# Designing a minibinder for a Lentzea anti-sigma factor antagonist

The target is an anti-sigma factor antagonist from the bacterium Lentzea; proteins of this family bind anti-sigma factors and so free the sigma factors they hold. Both the structures and the binding effects described here are computed predictions, and none has been measured in a laboratory.

Target sequence: MRMSEHVPDVPDSVTATEVDGVPVVRVTGEVDEHTVEPIRSALTAQFDRHSPAIVLDLCATTFFGSTGLSVLVESQQRAENQDVVFAVVAPQRAVLRPMAVTGVDRVVHVHQTLPDALAAVRIQLVS

Starting binder, 70 residues: NSDGLIELIRRLLRRFSRFERLLRERDGDEDDDGEEFLFFEFREKFRYLIDLWRESRRERDERERERRER

Predicted structure:
């Protein structure tokens, strides 16, 4: 017996890991009002730990709209209040275009790759 | 005060969400046709508020630097 051939989009995932001592929150799939709360929770957990830096890795994100932009603005605001370096990884148009259209990329640092973001974060922490 | 400014940005993003959905219904490709009129007003407002946020950050950084030099 066959179930559906077309698997609907798998529930999105949010993972938190640490690379070179820097917390990295990775989001896979769509970012919208139905998926955003786990993302907020993961970021809040990292801010609550008072790390000197946090990276949000969106390279596997497939949709990013106004809900995602709100998370970036909220996270940047909190980062500034806590003197935390906050950086985003996103090479794809799905994330870069909403950021550029709104100008959010002028206040939130976005990088093409995780290594680039980690290097930039390290430079900011020593300056 | 940057807290009030950031709240204005968040309110504008909620309004943008409504128009974002309308634009997606027209054309999901990289064409800009559906963005032309509605985006123009919101884009200018976003960029203005973002520039004010950047200015607020510069002012704060200058005050912090002055405090350290004393």
């Amino acid at each position: 017996m066959r179930m559906s051939e077309h698997v609907p989009d798998v529930p999105d995932s949010v993972t938190a890991t640490e690379v070179d001592g820097v917390p990295v929150v990775r989001v896979t799939g769509e970012v919208d009002e139905h998926t955003v709360e786990p993302i907020r929770s993961a970021l809040t957990a990292q801010f609550d730990r008072h790390s000197p830096a946090i990276v949000l890795d969106l390279c596997a994100t497939t949709f990013f709209g106004s809900t995602g932009l709100s998370v970036l603005v909220e996270s940047q605001q909190r980062a500034e209040n806590q003197d935390v370096v906050f950086a985003v990884v996103a090479p794809q148009r799905a994330v870069l275009r909403p950021m550029a259209v709104t100008g959010v990329d002028r206040v939130v640092h976005v990088h093409q790759t995780l290594p680039d973001a980690l290097a930039a974060v390290r430079i900011q922490l020593v300056s | 005060n940057s807290d009030g400014l950031i709240e204005l940005i968040r309110r504008l993003l909620r309004r943008f969400s409504r128009f974002e959905r309308l634009l997606r219904e027209r054309d999901g490709d990289e064409d800009d046709d559906g963005e032309e009129f509605l985006f123009f007003e919101f884009r200018e407002k976003f960029r203005y508020l973002i520039d004010l946020w950047r200015e607020s950050r510069r002012e704060r950084d200058e005050r912090e630097r002055e405090r350290r030099e004393r």

The starting design is a three-helix minibinder. Along helix 1, the binder's Ile6 and Ile9 rest against the target's Val73, Leu13 meets Leu69 and Ser70, and Arg10 forms a salt bridge with Glu74. Helix 2 contributes Glu20, hydrogen-bonded to the backbone of the target's Ser66, and Arg24, which lies on Phe63.

Helix 3 supplies much of the rest. The binder's Phe46 touches the target's Thr102, Ile50 contacts Gly103, Val104 and Val107, and Trp53 covers Val73, Gln76, Glu80 and Val107 while hydrogen-bonding to Glu80. Arg57 pairs with Glu80, and Asp51 with Arg106. Two binder arginines, Arg47 and Arg54, sit close to the target's Arg106, which carries the same charge.

Each mutant below is built on the best design so far and compared with it.

## 1. Leu13 and Arg57

This mutant has arginine in place of Leu13 and glutamine in place of Arg57. It is computed to be unfavorable, so the starting design stays the best so far. Leu13 meets the target's Leu69 and Ser70, while Arg57 forms a salt bridge with Glu80 and a hydrogen bond to the backbone of Val107. The mutant's predicted placement is too uncertain for its new contacts to be read. A likely reason is charge: one substitution puts it beside a leucine, and the other removes it opposite an acid. The two effects cannot be separated.

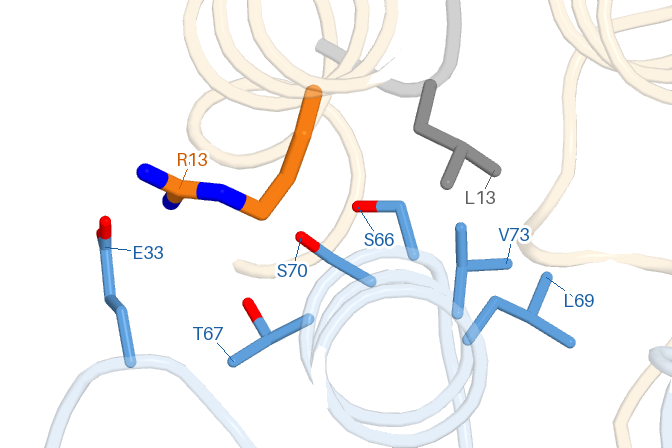
Arginine in place of the binder's Leu13, near the target's Leu69, Ser70 and Val73; the old side chain is gray, the new one orange and the target's residues blue. In every panel, a dashed line is a polar contact in that particular model; some don't hold up in repeat predictions, and the text doesn't count them.

## 2. Glu41 and Trp53

Here alanine takes the place of Glu41, and tyrosine the place of Trp53. The pair is computed to be unfavorable and is not carried forward. Glu41 has no lasting contact with the target, whereas Trp53 spans Val73, Gln76, Glu80 and Val107. Tyrosine is smaller, so it probably covers less of that surface, but the model gives no reliable pose in which to check this.

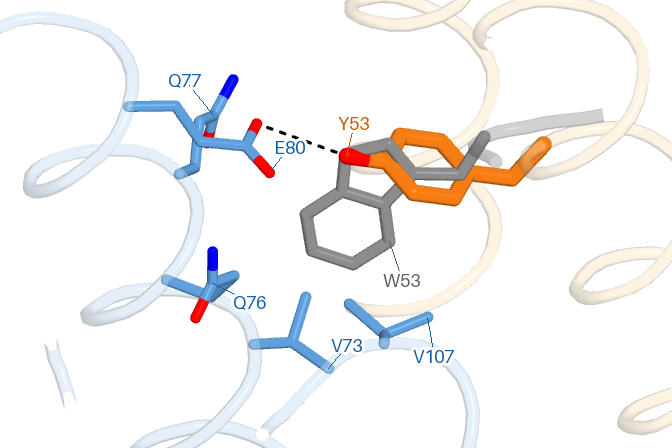
Tyrosine in place of the binder's Trp53, with the target's Val73, Gln76, Glu80 and Val107.

## 3. Ile6 and Arg47

The substitutions are leucine in place of Ile6 and histidine in place of Arg47. Together they are computed to be neutral, and the best design so far is unchanged. Leu6 keeps both of the old contacts, with the target's Val73 and Gln77. Arg47 hydrogen-bonds to the backbone of Ala100 and crowds Arg106 with like charge; His47 instead bonds to the backbone of Val101 and to Arg106, and touches Thr102 and Gly103. Those extra contacts look attractive, yet they bring no predicted gain here.

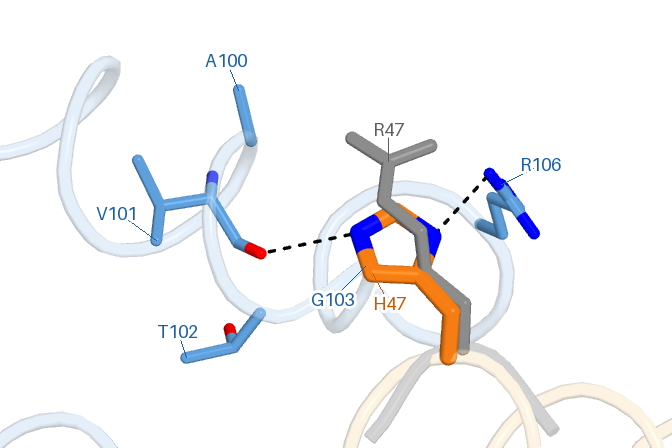
Histidine in place of the binder's Arg47, with the target's Ala100, Val101, Thr102, Gly103 and Arg106.

## 4. Glu30, Glu35 and Phe46

Leucine replaces both Glu30 and Glu35, and tyrosine replaces Phe46. The mutant is computed to be strongly unfavorable, and the best design so far stands. Neither glutamate has a steady contact with the target, while Phe46 rests on Thr102. The prediction finds no dependable position for this mutant, so the contacts do not explain the size of the loss or say which substitution causes it.

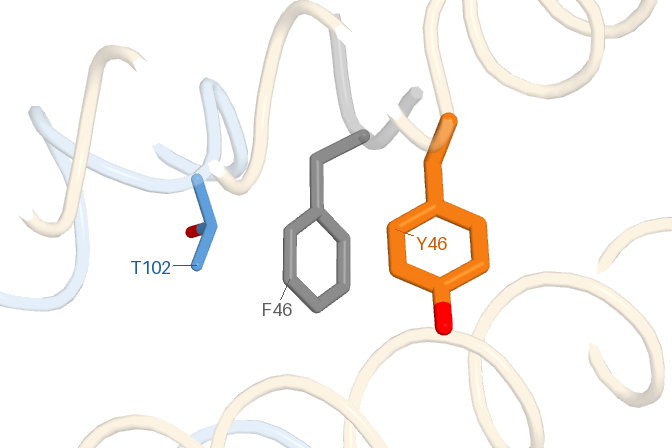
Tyrosine in place of the binder's Phe46, near the target's Thr102, with the variant laid onto the earlier design's pose.

## 5. Ile6 and Arg60

This mutant carries valine in place of Ile6 and aspartate in place of Arg60. It is computed to be neutral, and it is not adopted. The smaller Val6 still touches the target's Gln77 but no longer reaches Val73. Arg60 gives up its hydrogen bond to the backbone of Glu80, and Asp60 finds no steady partner. The interface seems to tolerate both losses, which suggests that neither contact matters much to this design.

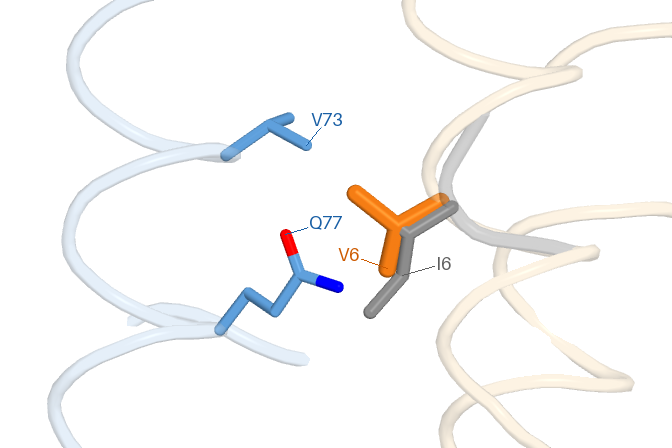
Valine in place of the binder's Ile6, with the target's Val73 and Gln77.

## 6. Asp3 and Arg43

Glutamate stands in place of Asp3, and tyrosine in place of Arg43. Computed to be unfavorable, the mutant leaves the best design so far as it was. Asp3 hydrogen-bonds to the target's Gln77; Glu3 keeps only a slight touch there. Tyr43 sits more firmly on Val101 than Arg43 does, Arg47 gains a bond to the backbone of Val101, and Arg54 moves out of range of the like-charged Arg106. The lost bond at Gln77 is the one visible deficit and may contribute, though it hardly accounts for the result alone.

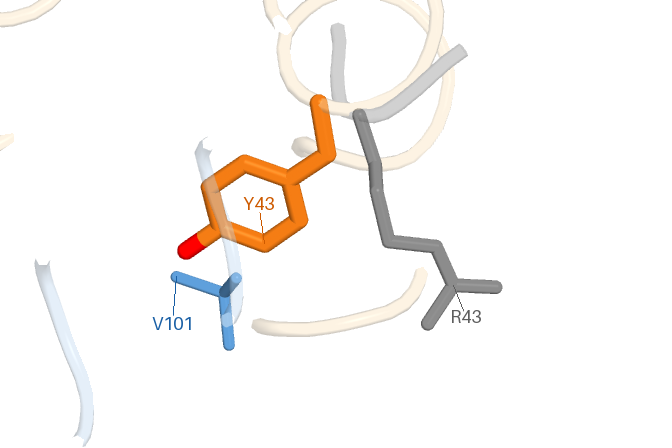
Tyrosine in place of the binder's Arg43, near the target's Val101.

## 7. Arg10 and Phe46

The substitutions are phenylalanine in place of Arg10 and asparagine in place of Phe46. They are computed to be unfavorable together, and neither is kept. Phe10 lies on the target's Ser70, Val73 and Glu74 but gives up the salt bridge with Glu74, and Asn46 loses contact with Thr102.

The whole binder also shifts. Leu13 now meets Thr102, and Phe16 meets Leu69 and Pro98, while Asp3 loses its bond to Gln77, Ile50 leaves Gly103, and Arg47 moves away from Arg106. Small, polar Asn46 probably cannot replace the aromatic contact, but the shift prevents a firm assignment.

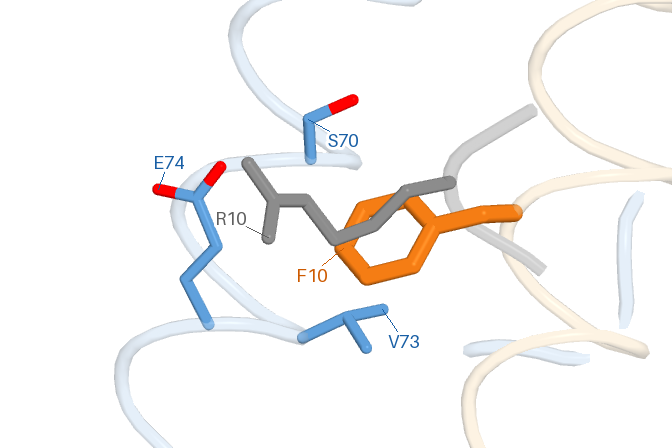
Phenylalanine in place of the binder's Arg10, with the target's Ser70, Val73 and Glu74.

## 8. Trp53 and Arg60

Phenylalanine takes the place of Trp53, and tyrosine that of Arg60. This mutant is computed to be strongly unfavorable, so the best design so far remains in place. Phenylalanine is aromatic but smaller than tryptophan, and it cannot make the side-chain hydrogen bond that Trp53 makes to the target's Glu80. That may be part of the loss. Tyr60 may share the blame, and the model offers no trustworthy new contacts for either residue.

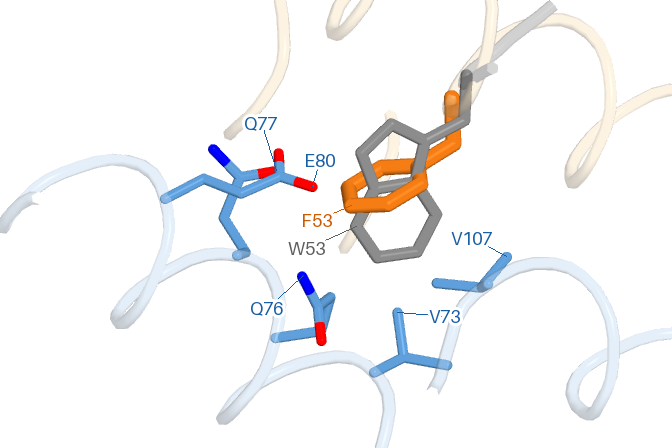
Phenylalanine in place of the binder's Trp53, with the target's Val73, Gln76, Glu80 and Val107.

## 9. Trp53 and Arg60, again

This time lysine replaces Trp53, and tyrosine again replaces Arg60. The result is computed to be strongly unfavorable, and nothing is carried forward. Lysine could in principle pair with the target's Glu80, but it lacks the broad aromatic surface that Trp53 lays over Val73 and Val107, a likely handicap. As the new pose is unreliable and Tyr60 is present too, this remains an inference.

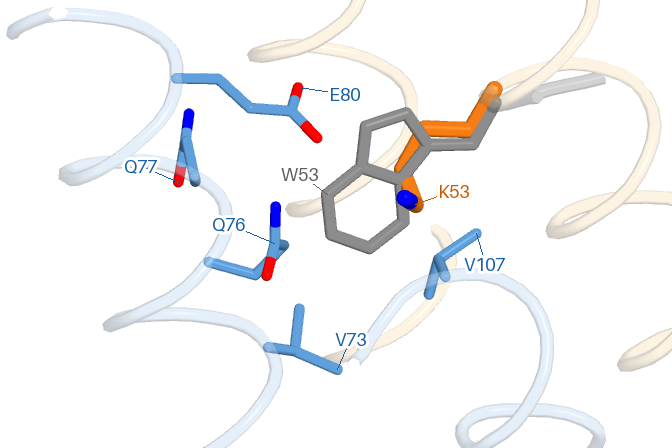
Lysine in place of the binder's Trp53, with the target's Val73, Gln76, Glu80 and Val107, and with the variant laid onto the earlier design's pose.

## 10. Leu13 and Arg43

Histidine is placed at position 13 instead of Leu13, and tyrosine in place of Arg43. The mutant is computed to be unfavorable; the best design so far does not change. Histidine is more polar than leucine and probably suits the target's Leu69 less well. Arg43 only grazes Val101 to begin with. No settled pose shows what either new side chain does.

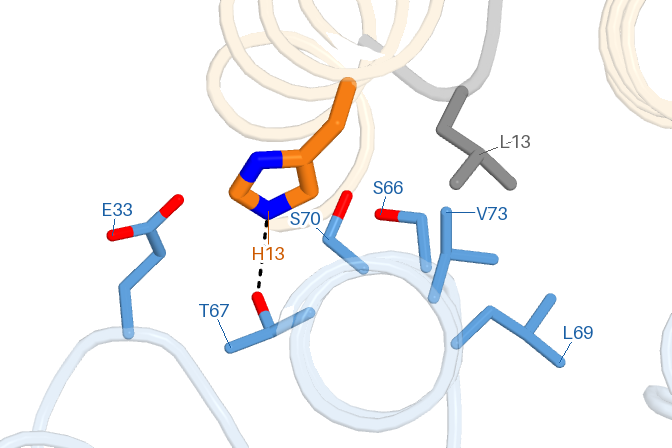
Histidine in place of the binder's Leu13, near the target's Leu69, Ser70 and Val73.

## 11. Asp51 and Arg57

Tyrosine replaces Asp51, and lysine replaces Arg57. The pair is computed to be neutral and is set aside. Tyr51 has no steady contact, so the salt bridge from Asp51 to the target's Arg106 disappears. Lys57 still rests on Glu80, but the salt bridge and the bond to the backbone of Val107 are gone. Arg47 gains a bond to the backbone of Val101. Lysine keeps a positive charge near Glu80, which may be why the change is tolerated.

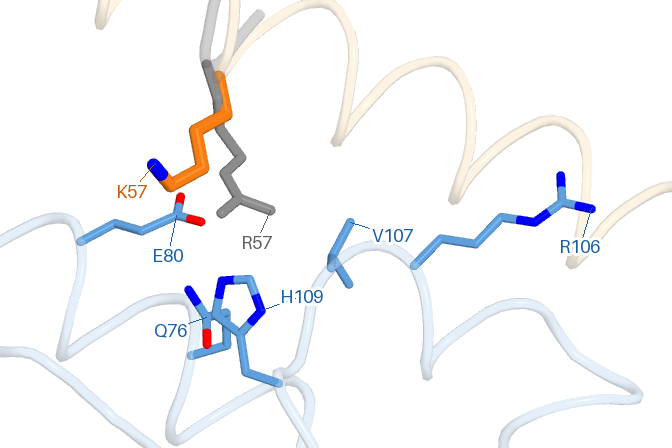
Lysine in place of the binder's Arg57, with the target's Glu80, Arg106 and Val107.

## 12. Arg10, Glu30 and Trp53

Tyrosine goes in at three positions, replacing Arg10, Glu30 and Trp53. The mutant is computed to be strongly unfavorable and is dropped. It loses the positive charge that Arg10 sets against the target's Glu74, along with the large surface of Trp53; either could plausibly hurt. Glu30 makes no steady contact beforehand. The predicted pose is not firm enough to divide the loss among the three.

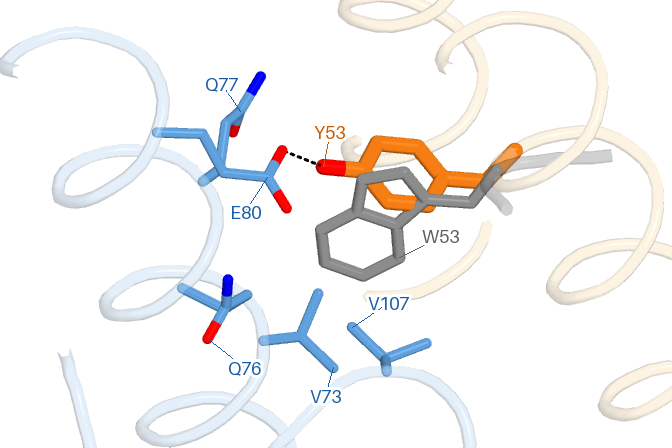
Tyrosine in place of the binder's Trp53, with the target's Val73, Gln76, Glu80 and Val107.

## 13. Asp3, Arg47 and Arg57

This mutant combines asparagine in place of Asp3, histidine in place of Arg47 and lysine in place of Arg57. It is computed to be favorable, and all three substitutions enter the best design so far.

Asn3 only lightly touches the target's Gln77, where Asp3 had a hydrogen bond. His47 bonds to Arg106 and to the backbone of Val101, and rests on Thr102 and Gly103. Lys57 keeps its contact with Glu80 but not its salt bridge; Arg60 now forms one with Glu80, which probably compensates. Histidine at 47 and lysine at 57 each appear in an earlier neutral pair, so the gain belongs to the combination.

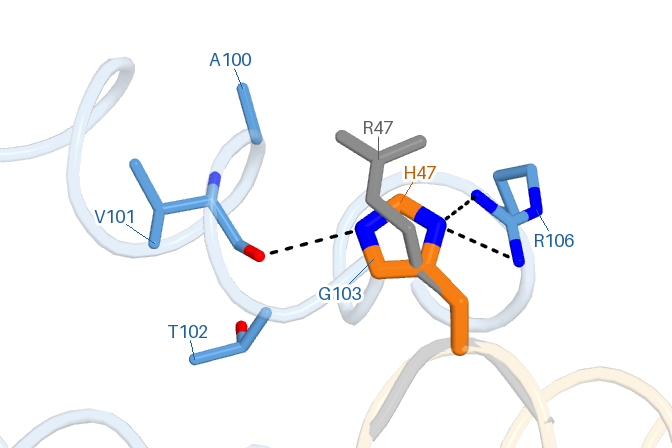
Histidine in place of the binder's Arg47, with the target's Ala100, Val101, Thr102, Gly103 and Arg106.

## 14. Glu20 and Asp51

Aspartate replaces Glu20, and alanine replaces Asp51. The mutant is computed to be favorable and becomes the best design so far. Glu20 touches the target's Gly65 and bonds to the backbone of Ser66. Asp20 keeps both contacts, adds a bond to the side chain of Ser66, and also rests on Phe63.

Ala51 gives up the salt bridge with Arg106, and the binder's Ser17 loses its bond to Ser66, but Arg24 gains a salt bridge with the target's Glu30. The fuller contact of Asp20 with Ser66 is a plausible source of the gain, although the two substitutions are not tested apart.

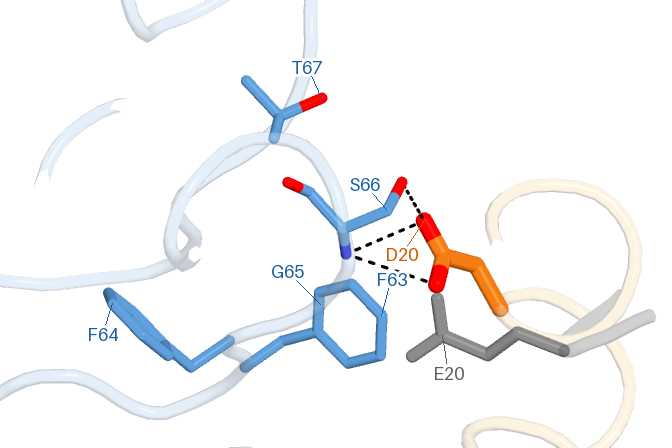
Aspartate in place of the binder's Glu20, with the target's Phe63, Gly65 and Ser66.

## 15. Arg10 and Arg24

Isoleucine stands in place of Arg10, and glutamine in place of Arg24. Computed to be favorable, both join the best design so far. Ile10 trades the salt bridge with the target's Glu74 for contact with Val73 and Glu74. Gln24 loses the salt bridge with Glu30, stays on Phe63, and bonds to the backbone of Phe64 and Ala94.

Nearby, Leu13 gains a hydrogen bond from its own backbone to Ser66, and Leu23 settles on Pro98 and Val101, while Asp20 leaves Phe63. Greasy Ile10 probably suits Val73, but its share cannot be separated from that of Gln24.

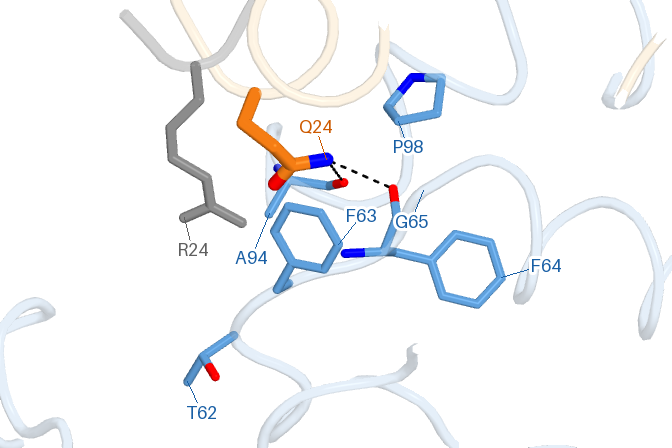
Glutamine in place of the binder's Arg24, with the target's Phe63, Phe64 and Ala94, and with the old binder laid onto the new pose.

## 16. Ile50 and Trp53

Valine takes the place of Ile50, and tyrosine the place of Trp53. The mutant is computed to be neutral and is not adopted. Val50 keeps the target's Gly103 and Val107, gains Arg106 and loses Val104. Tyr53 keeps the hydrogen bond to Glu80 and the contact with Val107, but no longer covers Val73 or Gln76.

Elsewhere, Leu13 reaches Thr102 but loses its backbone bond to Ser66, and Gln24 loses both of its backbone partners. Tyrosine's preserved polar and aromatic character may help explain why the change is tolerated here.

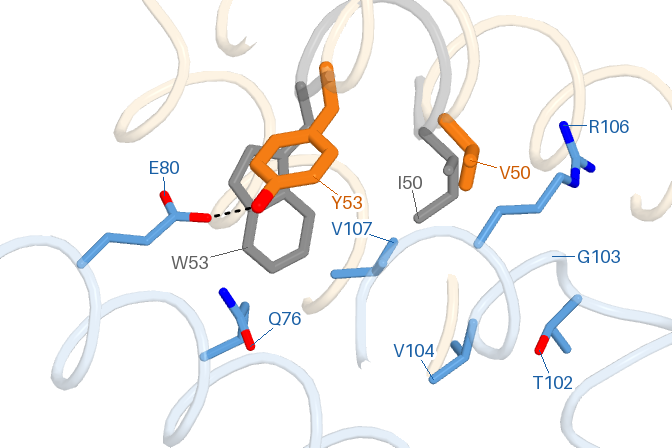
Valine in place of the binder's Ile50 and tyrosine in place of Trp53, with the target's Gln76, Glu80, Gly103, Val104, Arg106 and Val107.

## 17. Ile50 and Glu55

Valine again replaces Ile50, now with arginine in place of Glu55. This version is computed to be unfavorable, and the best design so far is kept. Val50 touches only the target's Val107, having lost Gly103 and Val104. Residue 55 has no steady contact before or after.

Ile10 gains Ser70, Leu13 gains Thr102 and Phe16 gains Val101, but Leu13 loses Ser70 and its backbone bond to Ser66, and Gln24 loses the backbone of Phe64. The smaller valine may fill its place less well, though the same substitution is also part of a neutral pair.

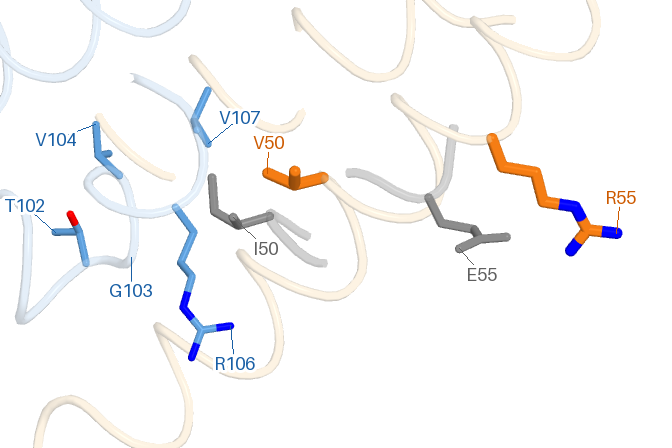
Valine in place of the binder's Ile50 and arginine in place of Glu55, with the target's Gly103, Val104, Arg106 and Val107.

## 18. Ser2, Phe16 and Arg26

The substitutions are valine in place of Ser2, tyrosine in place of Phe16 and serine in place of Arg26. The mutant is computed to be unfavorable, and none of them is retained. Phe16 rests on the target's Thr102; Tyr16 leaves it and only brushes Ser66 and Val101. Val2 loses a faint touch on Gln77, and residue 26 has no steady contact in either form. The added polar hydroxyl of Tyr16 may be poorly suited to this spot, but the three changes are tested together.

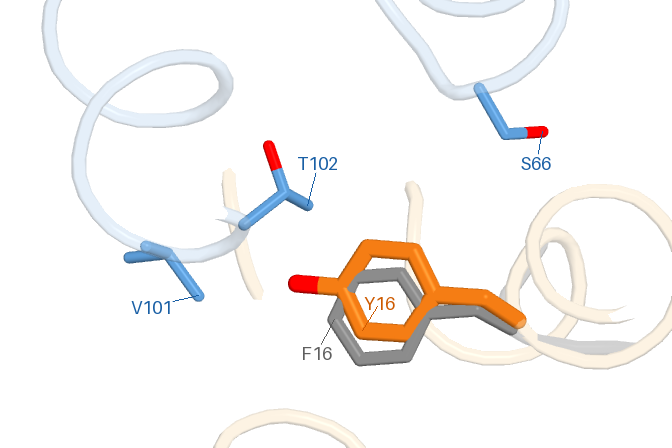
Tyrosine in place of the binder's Phe16, with the target's Ser66, Val101 and Thr102.

## The final design

The overall best is the mutant from section 15, computed to be strongly favorable relative to the starting design. It carries Asn3, Ile10, Asp20, Gln24, His47, Ala51 and Lys57.

Final binder: NSNGLIELIIRLLRRFSRFDRLLQERDGDEDDDGEEFLFFEFREKFHYLIALWRESKRERDERERERRER

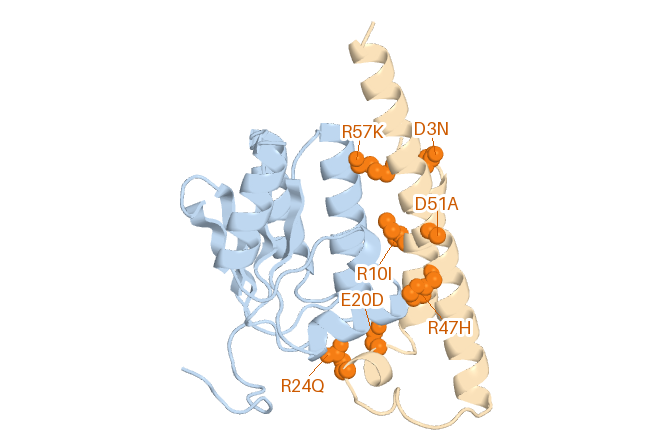
The whole final complex, with the target in pale blue, the binder in pale orange and the side chains that differ from the start as orange spheres.

## What this target wants from a binder

The predictions favor a nonpolar face on helix 1. Ile6, Ile9 and Ile10 serve the target's Val73, and Leu13 serves Leu69 and Ser70. Position 6 accepts leucine or valine without a predicted cost. Position 13 is better left as leucine, since both mutants with a polar or charged residue there do worse, albeit alongside other changes. At position 10, isoleucine belongs to a favorable pair, while phenylalanine and tyrosine appear only in losing combinations.

On helix 2, they favor side chains that hydrogen-bond to the target's loop: a short acid at 20 for Ser66, and glutamine at 24 for the backbone of Phe64 and Ala94.

On helix 3, Trp53 is the safest choice over Val73, Gln76, Glu80 and Val107. Phenylalanine and lysine appear only in strongly unfavorable mutants; tyrosine ranges from neutral to strongly unfavorable, depending on its companions. Phenylalanine at 16 and 46 is best kept against Thr102, because every mutant that changes either one loses ground. Ile50 suits Gly103, Val104 and Val107, with valine a less certain substitute.

Charge needs a light touch. A positive residue near Glu80 fits, with lysine at 57 and arginine at 60 in the final design. Near Arg106, histidine at 47 avoids the crowding of like charge that arginine brings, and the acid at 51 appears dispensable. Most of these lessons come from substitutions made together, so they are best treated as leads to test one at a time.